# Side-chain replacements in a minibinder for 3-methylmercaptopropionyl-CoA ligase

The target was 3-methylmercaptopropionyl-CoA ligase from Pseudomonadota.

Target sequence: MARQGVPCITQEDLSILDLTGNPVPPDGVTVGELAFRGNVVMKGYLKNPSATDEAFKNGWFLTGDLGVLHPDGYVEIKDRAKDIIISGGENISSLEVEEILYRHPAIREAAVVAAPDEKWGEIPLAVITFKEDMTATEAELTAFCRQHLAGFKVPKRYIFEELPKTSTGKIQKHILRKRAQAIIAGD

Starting binder: EFRMSLASARQFRDYMLNNDSYDFSEPEDRKKGRVILDALEEILKEDESYREVYEEIKKEYDQ

Every structure and outcome described here came from computation, and none from measurement.

## 1. M4L, F12H and Q63M

The first design combined M4L and Q63M, in the binder's terminal loops, with F12H in helix 1. It came out behind the starting binder in the prediction. Neither molecule could be placed reliably on the target, so contacts offered no explanation, and the starting binder remained the current lead.

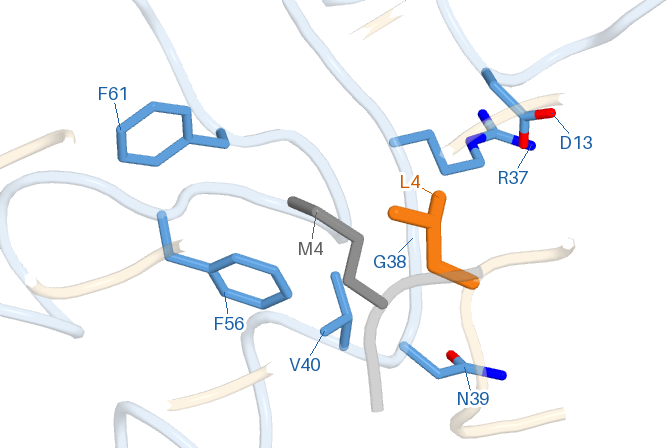
M4L near target D13, G38, N39 and V40, with the old side chain in gray, the new one in orange and target residues in blue. Dashes in these pictures mark polar contacts in a single prediction; the text follows the consensus of the predictions, so the two can differ.

## 2. E1I and V35N

With E1I at the binder's N-terminus and V35N in helix 2, computed binding went down. The position of the binder was again uncertain. Asparagine is more polar than valine and generally a poor helix former, but its effect could not be separated from that of E1I. Both were dropped.

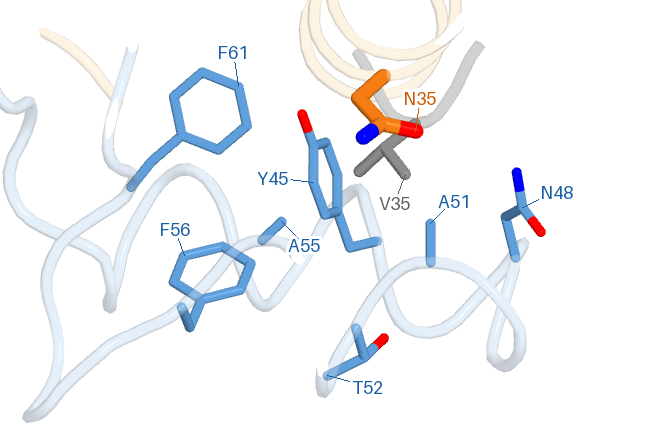
V35N with target A51, T52, F56 and F61.

## 3. Y15M

Y15M, in helix 1, left predicted binding about the same. The methionine lay against target L34, T63 and D65, but the lead had no dependable placement from which to judge the tyrosine's contacts. The tyrosine stayed.

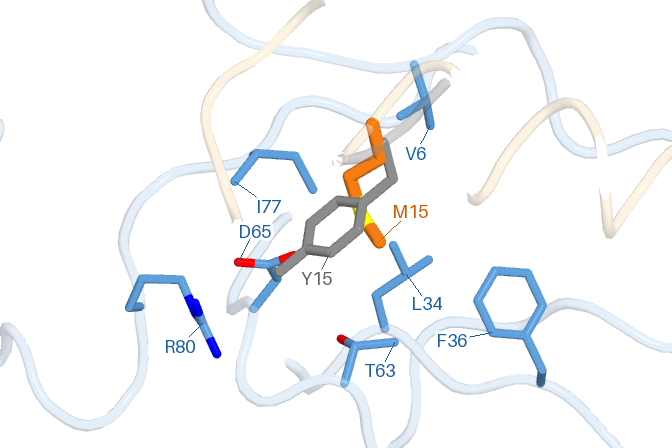
Y15M among target L34, F36, T63, D65 and I77.

## 4. A9Q and E26D

A9Q in helix 1 and E26D in the loop before helix 2 were together predicted to boost binding greatly. The binder now had a defined position, in which its D26 formed a salt bridge with target K82 and rested against H174. Binder Q9 made no lasting contact with the target.

Aspartate holds its charge closer to the backbone than glutamate does, which may have suited this basic patch, although neither replacement was tested alone. This design became the current lead.

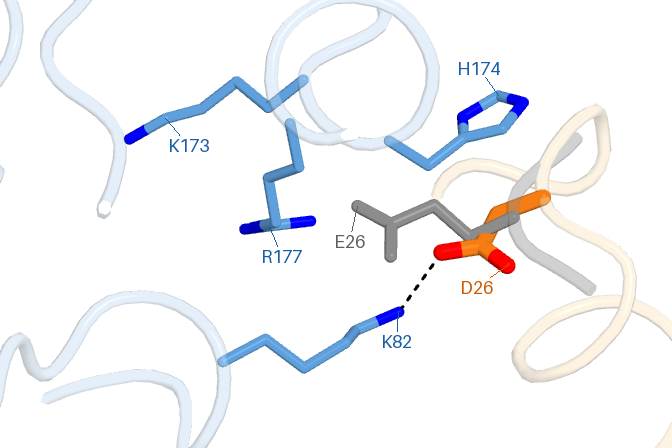
E26D beside target K82, K173, H174 and R177.

## 5. Q11M

Computed binding hardly moved with Q11M in helix 1. The glutamine had hydrogen-bonded to the backbone of target P7 and touched C8 and L14, whereas methionine kept only the L14 contact. Binder D20 also lost its salt bridge to target K170. A nonpolar side chain beside a leucine may have offset these losses. The lead was unchanged.

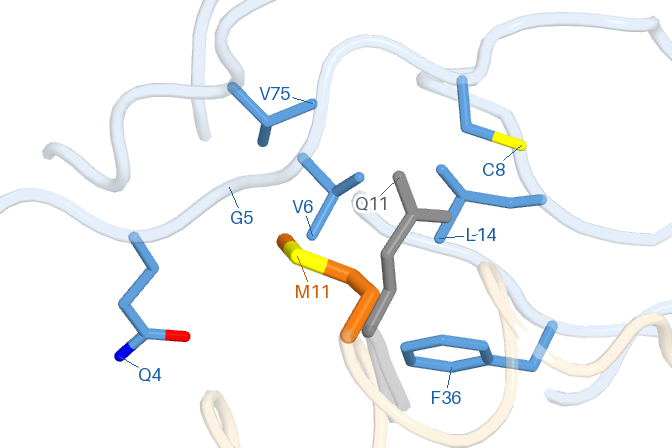
Q11M with target V6, C8, L14 and F36.

## 6. F2L and E28D

Pairing F2L in the N-terminal loop with E28D in helix 2 gave a draw in the prediction. Leucine settled against target N39, which phenylalanine had only grazed. Binder E28 had been at the fringe of target K82, while D28 lay near the like charge of target E54. Binder M4 also lost its contacts with target D13, F36 and N39. Gains and losses may have cancelled, and the pair was not adopted.

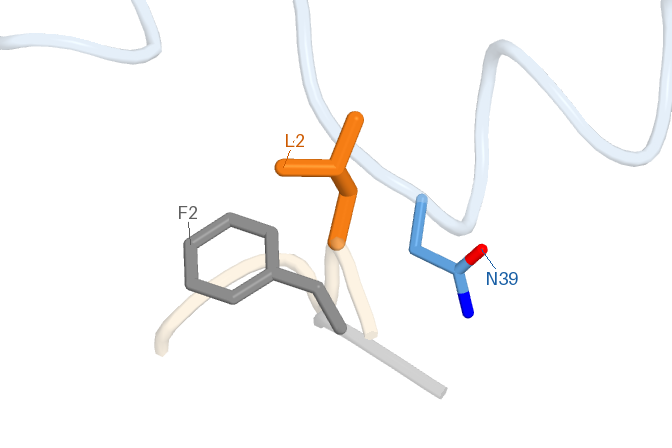
F2L next to target N39.

## 7. F2I

F2I made no appreciable difference to computed binding. In place of phenylalanine's glancing contact with target N39, isoleucine lay along R37 and G38, and its backbone hydrogen-bonded to that of N39. Binder E42 also reached target V40. The closer modelled fit brought no advantage, so the lead stood.

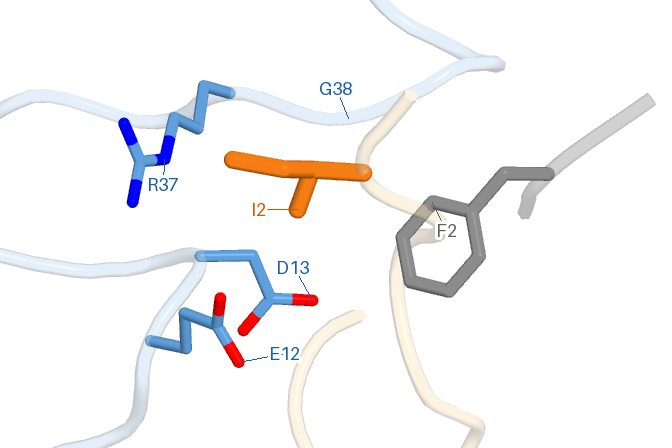
F2I near target E12, D13, R37 and G38, with the old binder superimposed on the new pose.

## 8. N18L and D23Q

N18L at the end of helix 1 and D23Q in the following loop were predicted to diminish binding. Binder N18 had made a hydrogen bond involving backbone with target Q4, but leucine found no regular partner. Binder Q23 leaned on target K170 and bonded to the backbone of I171, where aspartate had only skirted the surface.

Elsewhere, binder M4, S5 and D20 lost polar links to target N39, D13 and K170, respectively. These losses may have outweighed the new contacts, and the design was set aside.

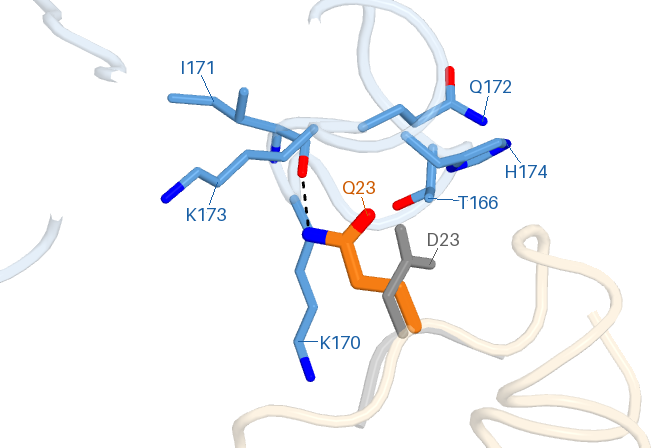
D23Q with target T166, K170, I171, Q172 and H174.

## 9. R3F, D20E and A39G

R3F and D20E in the binder's loops, with A39G in helix 2, sent computed binding sharply down. In the lead, binder R3 had touched target N39, D20 had paired with K170, and A39 had sat against V40 and V41. The new design could not be positioned with confidence.

Glycine removes a nonpolar methyl group and tends to loosen helices, making it a plausible contributor, though any of the replacements could have been responsible. None was kept.

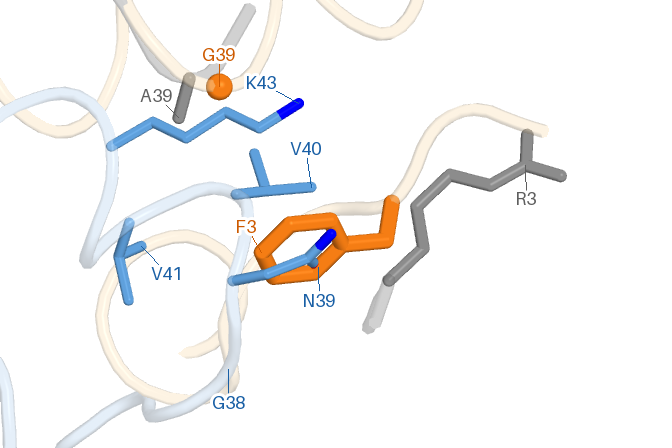
R3F and A39G near target G38, N39, V40, V41 and K43, with the variant superimposed on the earlier design's pose.

## 10. F2L

On its own, F2L finished level with the current lead in the prediction. The slight contact of phenylalanine with target N39 gave way to hydrogen bonding through the leucine's backbone. Meanwhile binder M4 lost its bond to N39, and binder S5 lost one to target D13. The loop appeared to have traded one attachment for another, and the lead was retained.

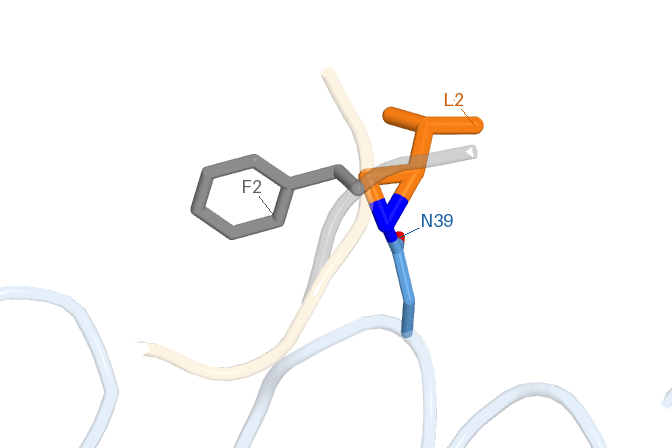
F2L and target N39.

## 11. E1Q, N19G and R34H

The design carrying E1Q and N19G in loops and R34H in helix 2 came out behind in the prediction. Neutralizing binder E1 removed a salt bridge to target K43 and left only a faint contact with N39. Glycine at position 19 had no side chain to keep the hydrogen bond to target D65, and binder H34 touched target N48 where arginine had touched T52.

Binder M4 and S5 also lost hydrogen bonds to target N39 and D13. The combined loss of polar contacts was a likely cause, and the replacements were discarded.

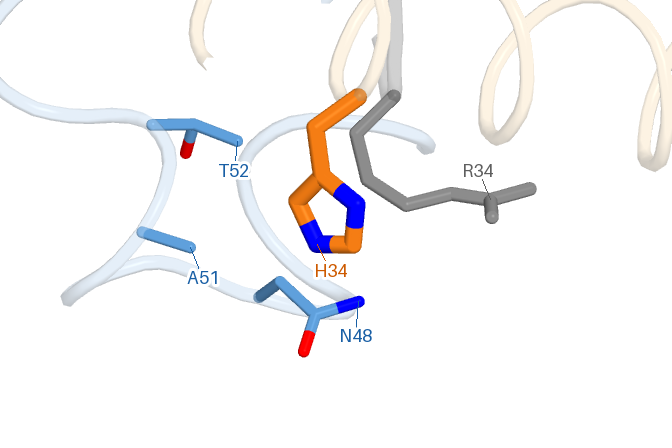
R34H with target N48, A51 and T52.

## 12. E42D

Predicted binding held steady with E42D in helix 2. Glutamate had lain against target K43 and formed a salt bridge with it, while the shorter aspartate only brushed V40 and K43. This suggested that the bridge contributed little, as is common for ion pairs exposed to water. The lead did not change.

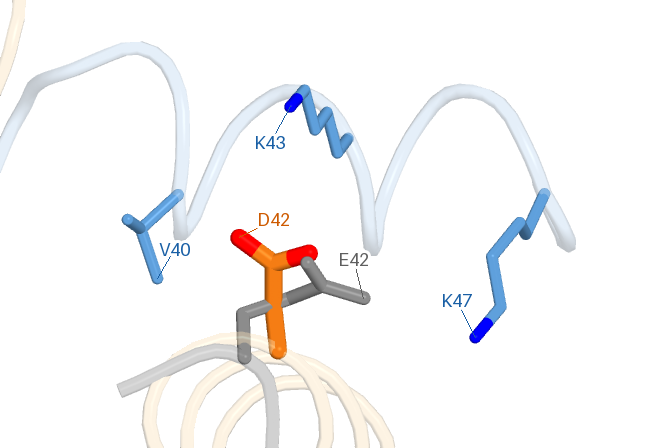
E42D near target V40, K43 and K47.

## 13. F2L, Q11M and I43L

Computed binding went up when F2L and Q11M were combined with I43L in helix 2. Binder L2 nestled against target E12, D13, R37 and G38 and made a backbone-to-backbone hydrogen bond with N39, a much closer fit than phenylalanine's. Binder M11 gave up glutamine's hydrogen bond but touched target P7 and L14. Binder L43 met target V40, as isoleucine had, and binder M4 shifted from target D13 to G38.

F2L and Q11M had each been neutral alone, and I43L was never isolated, so the gain could have come from I43L or from the combination. All were carried forward in the new lead.

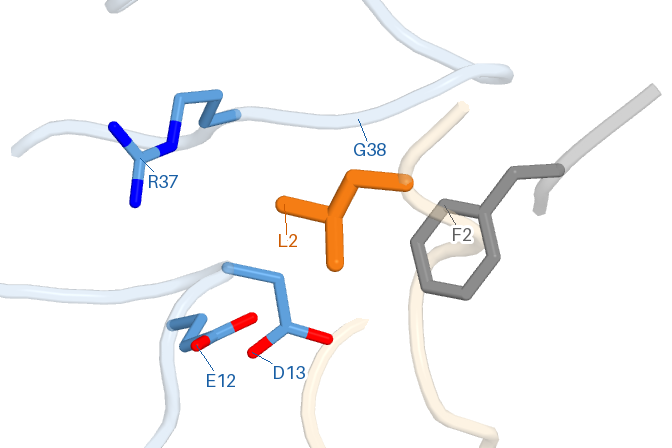
F2L with target E12, D13, R37 and G38, the old binder superimposed on the new pose.

## 14. M4E, A7H and Q9M

M4E in the N-terminal loop, with A7H and Q9M in helix 1, was predicted to diminish binding severely. Binder M4 had covered target G38 and V40 and made a backbone hydrogen bond with N39. Glutamate instead brought a negative charge close to target E12, and binder L2 came away from target D13, R37 and G38.

Binder H7 lost alanine's marginal contact with target Q11. Binder M9 sat closer to target V40, and binder K32 gained a bond to the backbone of target T63, but these did not compensate. Repulsion at position 4 was a reasonable but unproven explanation, and the lead stayed.

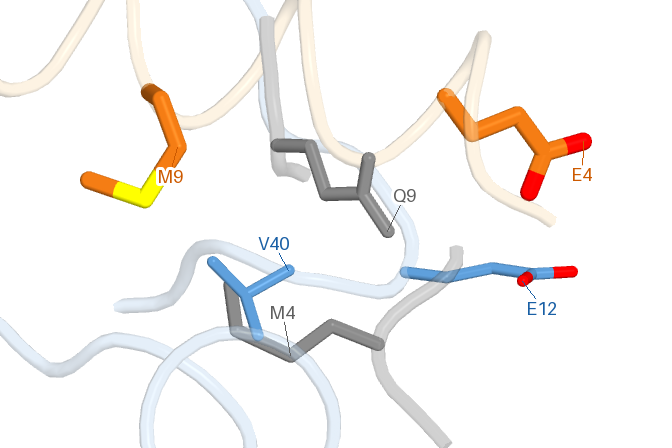
M4E and Q9M with target E12 and V40, the old binder superimposed on the new pose.

## 15. I36V

I36V, in helix 2, fell far behind the current lead in the prediction. Both side chains touched target F61, so the local contact did not explain the size of the drop. Farther away, binder L2 lost target D13 and G38, binder M4 lost its bond to target N39, and binder E28 approached the like charge of target E54, although binder D23 gained a bond to target H174.

Removing a single carbon may have changed how the helix sat and displaced the rest of the binder. Isoleucine was kept.

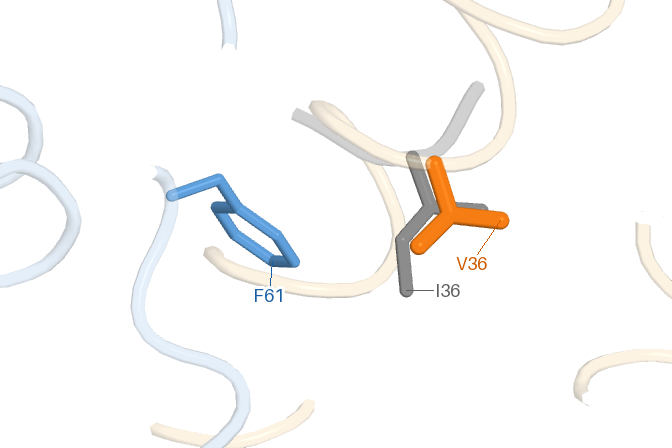
I36V beside target F61.

## 16. E42T

E42T was predicted to boost binding. Threonine gave up the salt bridge to target K43 and scarcely reached that residue. Binder D23 gained a hydrogen bond to target H174, and binder M11 moved from target P7 to V6, while binder K31 and A39 lost contact with target A51 and V41, respectively.

Aspartate had also lost the bridge, without benefit, so that loss alone did not account for the gain. A small, uncharged residue may have allowed a better overall seating. This design became the current lead.

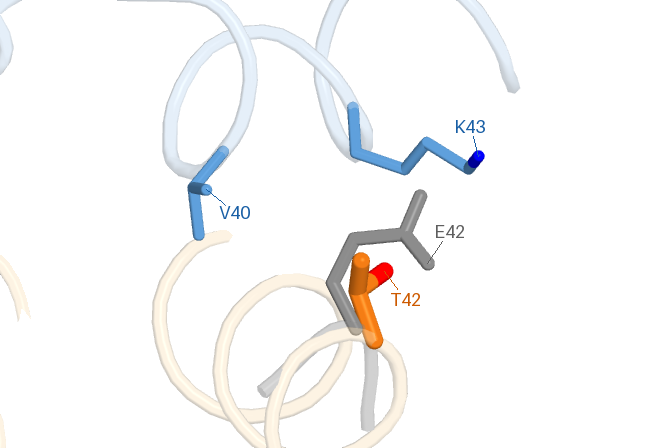
E42T near target V40 and K43.

## 17. S25Q

With S25Q, in the loop before helix 2, computed binding dropped steeply. The serine had hydrogen-bonded to target Q172 and made a backbone hydrogen bond with H174, whereas the glutamine design had no reliable placement. The longer side chain may have been unable to fit this close polar contact, and serine was retained.

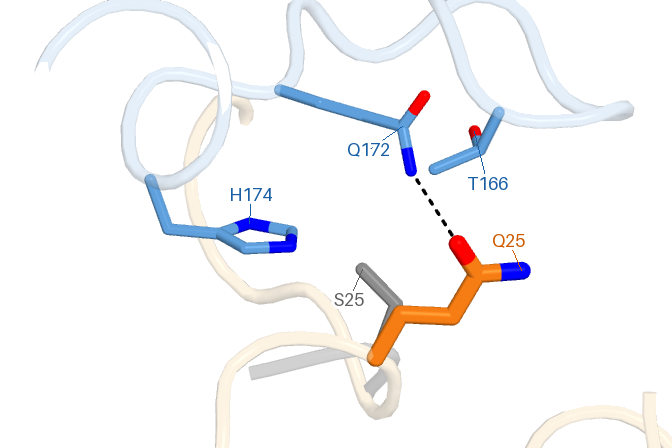
S25Q with target T166, Q172 and H174.

## The resulting binder

The best design was that of section 16, carrying F2L, A9Q, Q11M, E26D, E42T and I43L. It came out far ahead of the starting binder in the prediction, with a confidently modelled interface.

Final sequence: ELRMSLASQRMFRDYMLNNDSYDFSDPEDRKKGRVILDALETLLKEDESYREVYEEIKKEYDQ

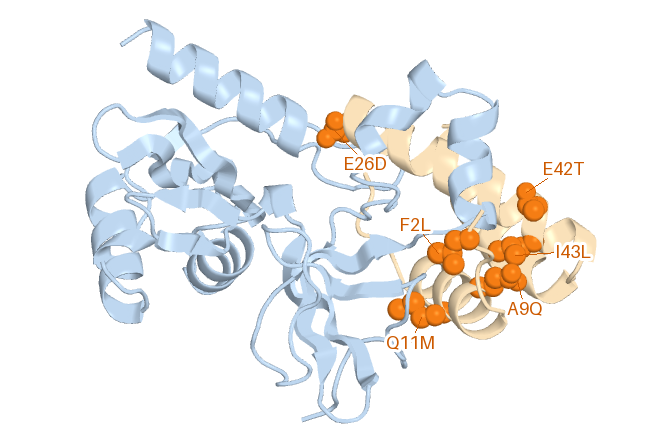
The final complex, with the target in pale blue, the binder in pale orange and side chains that differ from the start as orange spheres.

## What the predictions favor

The predictions favored a nonpolar center. Binder M11, F12 and Y15 covered target L14, F36, V41 and L34, while binder V35, I36, A39 and L43 met target F56, F61, V41 and V40. Position 36 preferred isoleucine to the smaller valine.

The loop between these helices supplied polar and acidic side chains. Binder N19 and S21 joined Y15 in hydrogen-bonding to target D65. Binder D23 and S25 engaged target H174 and Q172, and binder D26 and D29 faced the basic patch of target K82 and R80. On helix 2, binder K31 and D38 paired with target E54 and K47. Many of these roles were inferred from the model without a separate test.

At the N-terminus, binder L2 and M4 lay along the target loop around G38 and bonded to N39, while binder S5 and S8 bonded to target D13. Position 42 did best with threonine and needed no salt bridge.

The clearest things to avoid were glutamine at position 25 and valine at 36. On the weaker evidence of combined replacements, the predictions also argued against an acid at position 4, glycine at 19 or 39, and asparagine at 35.